# Shaping a nanobody interface, step by step

The target is the protein required for attachment to host cells from Planctomicrobium piriforme.

Target sequence: MSYRREPRISNDTWILVADRAHAVVYHSIWPELAKLEPVQSLNHPEGSAHRDDVLTDRPGRFAAPGVPMQSGEPQTDFRHRTANDFAVELVDRLEQGRNNNEFGRLIVVAPPLFLGVLRDRYSAPLAKTIVLELDKELAEASTPEIADHVRQHLAEAVATT

Starting nanobody, numbered sequentially along the chain: QVQLQESGGGLVQAGGSLRLSCAASGRISDFYLMGWFRQAPGKEREFVATVFIDIDYPVYADFVKGRFTLSRDNAKNMVYLQMNSLKPEDTAVYYCGAFELDGYFRSAYAKNYWGQGTQVTVSS

The predicted pose of the binder on its target:
């Protein structure tokens, strides 16, 4: 009989703390979450790359697959879609992390409307890694504050089970 | 399957104290989260005081305001809630709850074990 390995779910945990303009991804270890270490910060300033600024910007750098890491398209329609564009960027980063085995468990912290925008973009495999979602605005919170909110939420959540 | 058994409830006057005990039939070190919850008539069950077992980190509900203290004895598989300065609004059925890691994934809730509850009544 050949030796089999069962699929393992890594205790490496990413915690995405985001709003529509800012995000930080932290690494921690499930289930204790004793220490949160920043992995990456991402920003998507509202109103970036307006058409009026095109004389100093490279207008095509954001409009196609493989768009450069610089500012977005200089068009008014682009600004109306900034929250969706940021959510795509964030989900792409999470998918990269999942594909590279950087985490087995995901916690998502975002304001309610942005949490809904993120949910619309998860692949099924990514969604299955989510162990917890918090509808909180914590993008500027310290790591001890984030951990305390997560622990408080877990204690509250099990009360109604 | 794990069983939880609460004791120590009763009738007490406002300002009084009670100590609740919860005995677990299995090792409490096998749980992720364990502690005390309460349900008053007509209300949903709410958390009171819990401990995250592996890191020995207690979390208290805001309404506790330092009046209650959670403790545990791993050797005896016991969790305790010392309740001081009791108020009439603390009147409820108090439940011991214990939660395993593996029940966590599908609903964001642990697989749960509940005791039958112990009544705490605080008269004015």
């Amino acid at each position: 009989m050949s030796y089999r390995r069962e699929p393992r779910i890594s205790n490496d945990t990413w915690i995405l703390v985001a709003d529509r303009a800012h995000a930080v991804v932290y690494h921690s270890i499930w289930p204790e979450l004793a220490k949160l270490e920043p992995v990456q910060s991402l920003n998507h300033p509202e109103g970036s790359a307006h058409r009026d600024d095109v004389l100093t910007d490279r207008p095509g750098r954001f409009a196609a697959p493989g768009v450069p890491m610089q500012s977005g398209e200089p068009q008014t329609d682009f600004r109306h879609r900034t929250a969706n564009d940021f959510a795509v960027e964030l989900v792409d980063r999470l998918e990269q992390g999942r594909n590279n085995n950087e985490f087995g468990r995901l916690i998502v912290v975002a304001p309610p409307l942005f949490l809904g925008v993120l949910r619309d973009r998860y692949s099924a495999p990514l969604a299955k890694t989510i162990v917890l979602e918090l509808d909180k605005e914590l993008a500027e919170a310290s790591t001890p504050e984030i951990a305390d909110h997560v622990r408080q939420h877990l204690a509250e959540a099990v009360a109604t089970t | 399957q794990v069983q939880l058994q609460e004791s120590g409830g009763g009738l007490v006057q406002a300002g009084g104290s009670l100590r609740l005990s919860c005995a677990a039939s299995g090792r409490i070190s096998d749980f992720y989260l364990m502690g005390w919850f309460r349900q008053a008539p007509g209300k949903e069950r709410e958390f009171v005081a819990t401990v995250f077992i592996d890191i020995d980190y207690p979390v208290y509900a805001d309404f506790v305001k330092g009046r209650f203290t959670l403790s545990r004895d791993n050797a005896k598989n016991m969790v305790y809630l010392q309740m001081n300065s009791l108020k009439p609004e603390d009147t409820a059925v108090y439940y011991c709850g214990a939660f395993e890691l593996d029940g966590y994934f599908r609903s964001a809730y642990a697989k749960n074990y509940w005791g039958q509850g112990t009544q705490v009544t605080v008269s004015s």

Every structure and outcome here reflects a computed view of the interface, not a laboratory measurement.

## Step 1

The starting nanobody, our first reference, receives Ser29Asp and Tyr32Met in CDR1 and Tyr104Phe in CDR3. Only Tyr32 has a steady partner, target Pro31, whose backbone it hydrogen-bonds. Computed against the reference, the set is positive for binding and is carried forward.

Met32 keeps the proline contact without the bond, while Phe104 meets target Leu154 and Ala157. Dropping the hydroxyl may suit this nonpolar helix surface, though no substitution is tested alone.

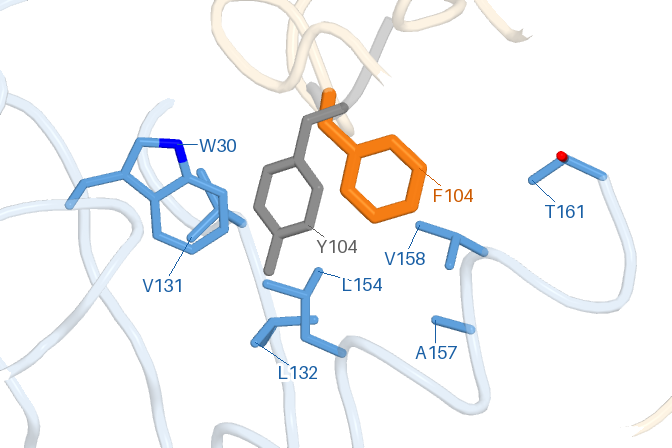
Tyr104Phe near target Leu154 and Ala157, with the old side chain gray, the new one orange and target residues blue. The close-ups each come from a single predicted structure, whose polar contacts are dashed; the text counts only contacts that most of the models share.

## Step 2

Ile55Thr, Asp102Gly and Asn112Ser alter residues that contact target Glu32, Arg105 and Thr161, respectively. With them, the modelled complex seems far more loosely bound.

No reliable placement emerges, so contacts cannot explain the loss.

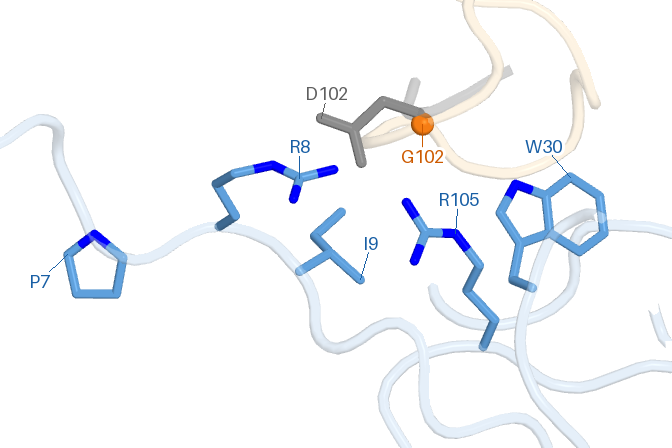
Asp102Gly near target Ile9 and Arg105.

## Step 3

Leu33Ile, Tyr57His, Phe99Met and Phe105Arg come next. Leu33 and Phe99 adjoin target Val158, Tyr57 meets target Arg151, and Phe105 covers target Val131 and Leu132. Applied to the reference, the set strongly disfavors predicted binding.

The first three positions keep their partners, but Arg105 shifts to target Ile9, and binder Phe52 loses target Pro31 and Glu32. Giving up aromatic packing may contribute.

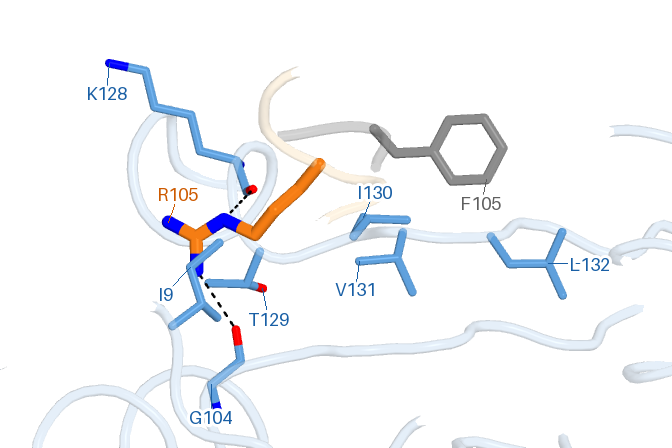
Phe105Arg near target Ile9, Val131 and Leu132.

## Step 4

Tyr57Met, Phe99Tyr and Asp102Tyr change the partners of target Arg151, Val158 and Arg105, while Arg106Lys changes an unengaged residue. The computed result is strongly negative for binding.

The binder's position becomes uncertain, leaving the cause open.

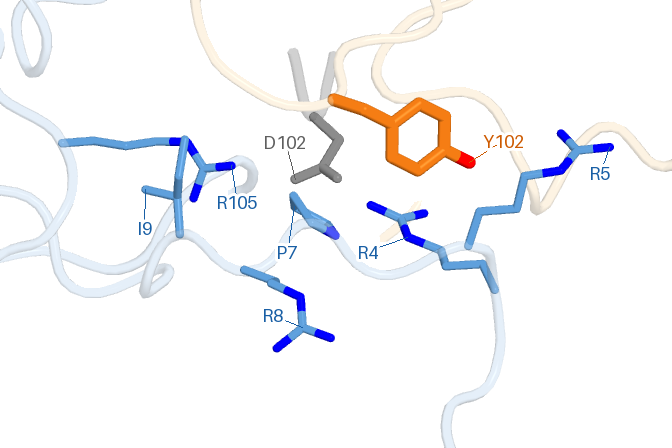
Asp102Tyr near target Ile9 and Arg105.

## Step 5

Phe99Arg replaces the ring against target Val158, and Arg106Ile replaces a side chain with no lasting partner. With both, the predicted complex seems much more loosely bound.

Arg99 still reaches the valine, and Ile106 grazes target Ile130 and Val131. A charge beside a nonpolar patch is a plausible cost, since burial strips away its water.

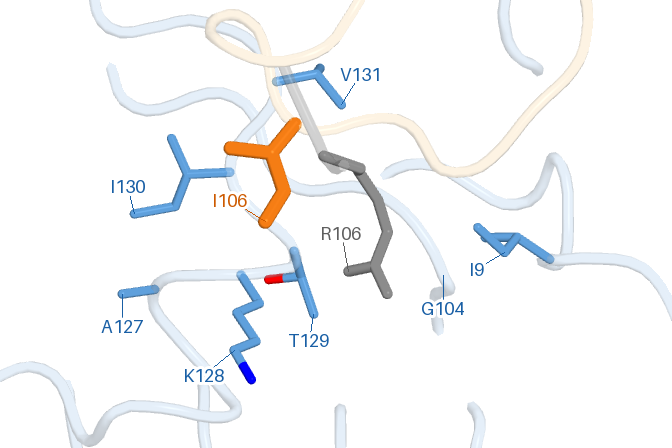
Arg106Ile near target Ile130 and Val131.

## Step 6

Ile55Thr and Asn112Ser, facing target Glu32 and Thr161, return alongside Phe105Val and Ser107Leu. Phe105 lies on target Val131 and Leu132, while Ser107 is unengaged. Applied together, they favor predicted binding and give the new reference.

Leu107 nestles among target Trp30, Val131 and Leu154, and Val105 meets target Ile9, Thr129 and Val131. Covering this hydrophobic patch probably helps, though the credit belongs to the whole set.

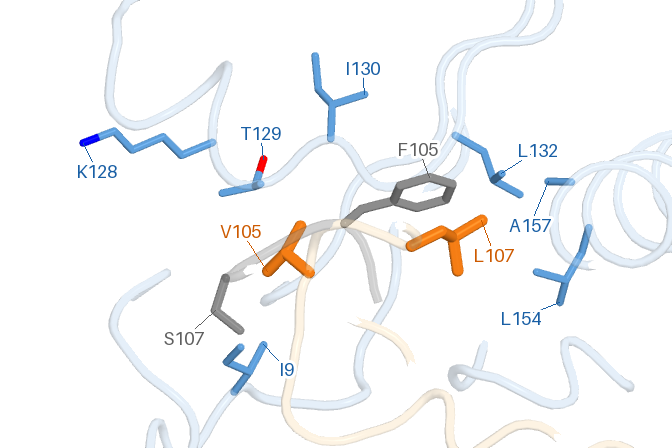
Phe105Val and Ser107Leu near target Ile9, Thr129 and Leu154, with the old binder overlaid on the new pose.

## Step 7

This step combines Tyr57Gln, Leu101Tyr, Gly103Lys and Ser112Asn. Tyr57 hydrogen-bonds target Arg151, Leu101 sits among target Trp30, Pro31 and Leu154, Gly103 skims target Ile9 and Arg105, and Ser112 meets target Thr161. Computed against the reference, they are sharply negative for binding.

Asn112 gains a hydrogen bond, but Gln57 disengages, Tyr101 keeps only the proline, and Lys103 approaches target Arg8. An oversized ring and charge repulsion are both plausible causes.

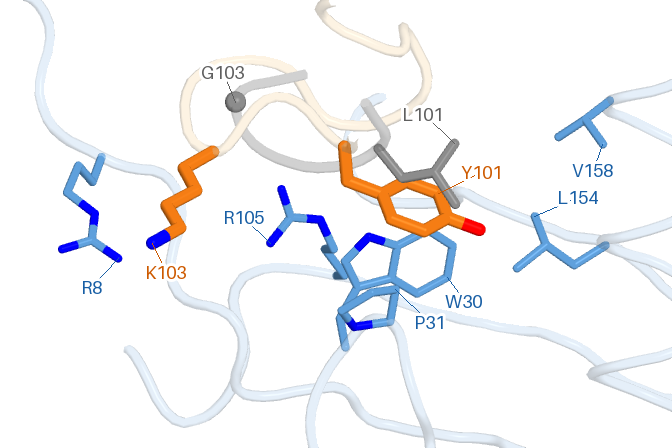
Leu101Tyr and Gly103Lys near target Arg8, Trp30 and Pro31.

## Step 8

Tyr57Phe removes the hydroxyl from a residue hydrogen-bonded to target Arg151, and Phe104Val shrinks one whose backbone bonds to target Arg105. With this pair, the modelled complex seems more tightly bound, and it becomes the reference.

Phe57 now rests on target Ala34. Val104 adds a backbone hydrogen bond to target Trp30, and binder Asp102 bonds to target Asn11. With Leu107 now covering the helix, a smaller residue at 104 may let CDR3 settle better.

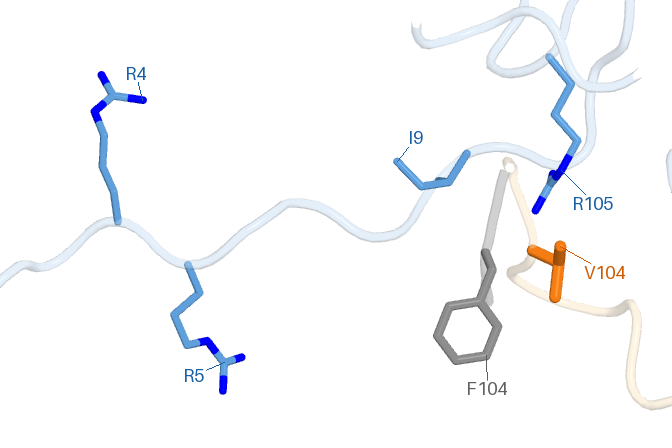
Phe104Val near target Ile9 and Arg105.

## Step 9

The substitutions are Phe31Ile, Phe99Tyr, Leu101Gln and Asp102Gln. Phe31 brushes target Pro31 and Glu32, Phe99 meets target Val158, Leu101 engages target Trp30, Pro31 and Leu154, and Asp102 bonds to target Asn11. Applied to the reference, they heavily disfavor predicted binding.

Tyr99 keeps its partner, but Ile31 has none, and both glutamines make only glancing contacts. A polar amide at 101 probably suits leucine's hydrophobic niche poorly.

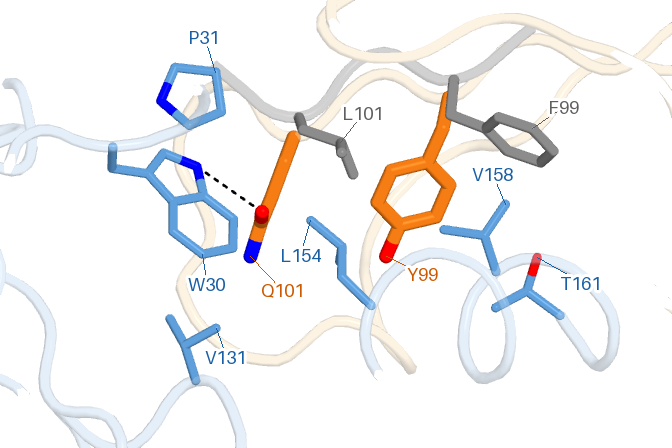
Leu101Gln and Phe99Tyr near target Trp30, Leu154 and Val158.

## Step 10

Phe31Ile returns with Asp102Gly and Gly103Asp. Of the old residues, only Asp102 makes more than a light contact, bonding to target Asn11. The computed outcome is flat for binding, so the reference stays.

Gly102 bonds through its backbone to target Arg105, and target Leu154 trades binder Leu101 for Phe52. Gains and losses may cancel.

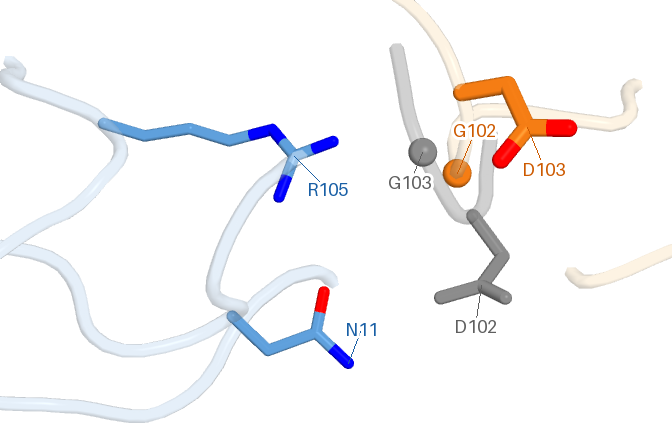
Gly103Asp and Asp102Gly near target Asn11 and Arg105.

## Step 11

Leu33Ile, Phe52Tyr and Asp54Glu follow. Leu33 touches target Val158, Phe52 lies over target Pro31 and Glu32, and Asp54 sits near that like-charged glutamate. With these, the predicted complex seems more loosely bound.

Ile33 moves to target Pro31, Tyr52 keeps its partners, and Glu54 disengages. Reduced cover of target Val158 might matter, but step 10 tolerates that, so the contacts give no clear explanation.

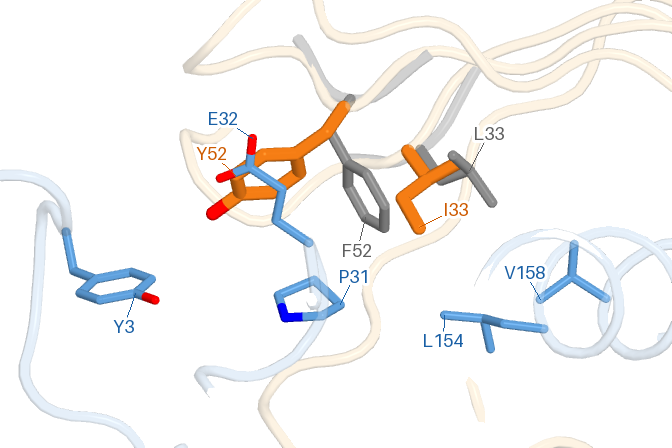
Phe52Tyr and Leu33Ile near target Pro31, Glu32 and Val158.

## Step 12

Asp54Gly and Asp102Gly remove the acids near target Glu32 and Asn11. Applied to the reference, the pair is binding-neutral in the prediction and is not kept.

Neither glycine holds a contact. Relief of repulsion may offset the lost hydrogen bond, or neither interaction may matter much.

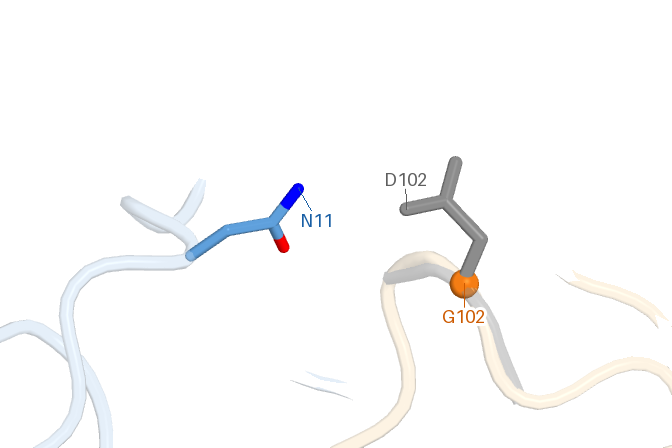
Asp102Gly near target Asn11.

## Step 13

Phe52Asp, Val105Leu and Leu107Glu alter three nonpolar residues. Phe52 covers target Pro31 and Glu32, Val105 meets target Ile9 and Thr129, and Leu107 occupies the patch around target Trp30. Computed against the reference, the trio is strongly negative for binding.

No dependable arrangement remains to inspect, but acids are probably costly replacements for hydrophobic contacts.

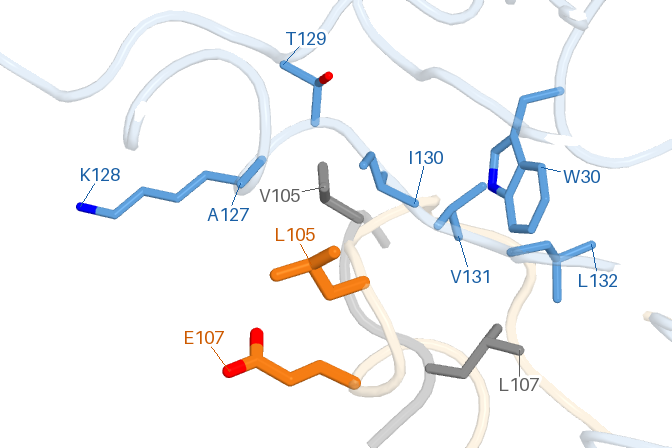
Val105Leu and Leu107Glu near target Trp30, Thr129 and Val131, with the variant overlaid on the earlier design's pose.

## Step 14

Next are Phe52Tyr, Leu101Thr, Val104Thr and Ser112Met. Phe52 and Leu101 share target Pro31, Val104's backbone bonds to target Trp30 and Arg105, and Ser112 grazes target Thr161. With all four, the modelled complex seems far more loosely bound.

Its geometry is too uncertain to assign a cause, although a shorter, polar residue at 101 may sacrifice packing.

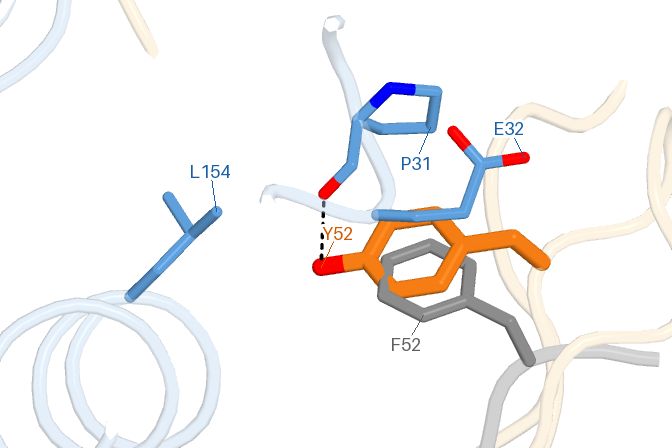
Phe52Tyr near target Pro31, Glu32 and Leu154.

## Step 15

Thr50Arg, Val104Thr and Leu107Phe come together. Thr50 rests against target Ala155, while Val104 and Leu107 both engage target Trp30. Applied to the reference, they greatly disfavor predicted binding.

The new contacts cannot be read reliably. Crowding by the larger arginine or phenylalanine is one possibility.

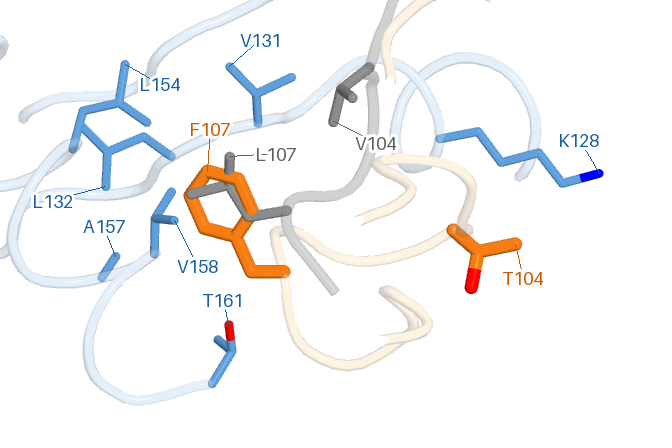
Leu107Phe and Val104Thr near target Val131 and Leu154.

## Step 16

Thr55Arg, Leu107Val and Ser112Asn change the residues facing the target's Glu32, Trp30 patch and Thr161, respectively. Computed against the reference, they are negative for binding.

Arg55 forms a salt bridge with target Glu32, Val107 retains hydrophobic partners, and Asn112 hydrogen-bonds target Thr161. However, binder framework residues Arg45 and Trp114 lose their bonds to the backbone of target Ala159 and Thr161, which may outweigh the local gains.

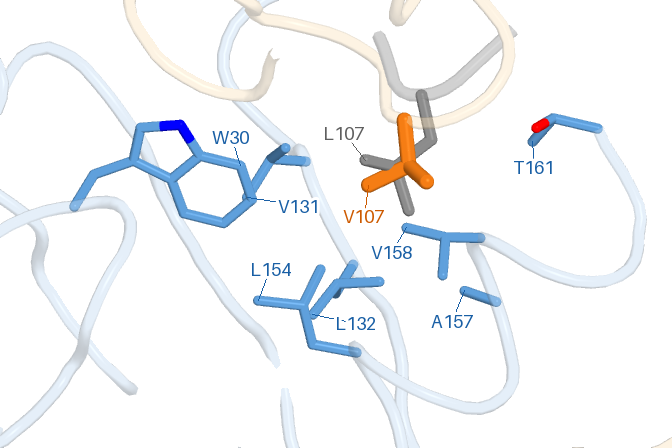
Leu107Val near target Trp30, Leu154 and Val158.

## What this target wants

The best design is the reference from step 8, predicted to bind far better than the start. It carries Ser29Asp, Tyr32Met, Ile55Thr, Tyr57Phe, Tyr104Val, Phe105Val, Ser107Leu and Asn112Ser.

Final sequence: QVQLQESGGGLVQAGGSLRLSCAASGRIDDFMLMGWFRQAPGKEREFVATVFIDTDFPVYADFVKGRFTLSRDNAKNMVYLQMNSLKPEDTAVYYCGAFELDGVVRLAYAKSYWGQGTQVTVSS

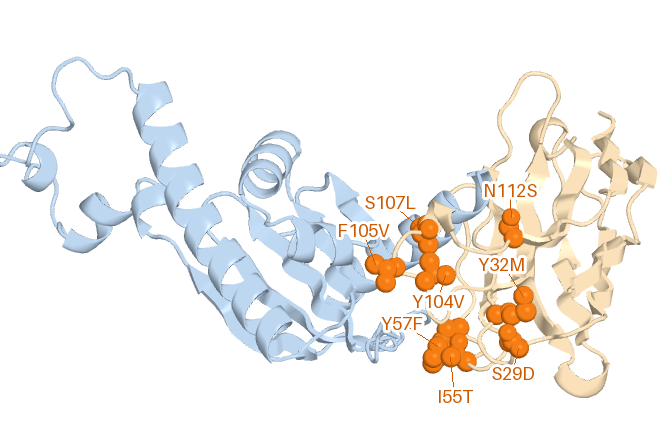
The final complex, with the target pale blue, the binder pale orange and side chains that differ from the start as orange spheres.

The predictions favor hydrophobic cover of the target's C-terminal helix and the neighboring Trp30, Pro31 and Val131. On the binder, that means phenylalanine at 52 and 99 and leucine at 101 and 107. Every set replacing one of these fares worse, although none is changed alone. The framework contributes too: Phe37, Phe47 and Trp114 lie along the helix, while Arg45 and Trp114 hydrogen-bond the target's backbone.

The predictions also favor sets bringing phenylalanine to binder position 57 and compact valines to 104 and 105, whereas 31, 54 and 102 tolerate some change in the final design. They argue against charged or polar replacements in the hydrophobic core, extra bulk at 101 or 107, and new polar contacts that come at the expense of the framework's hold.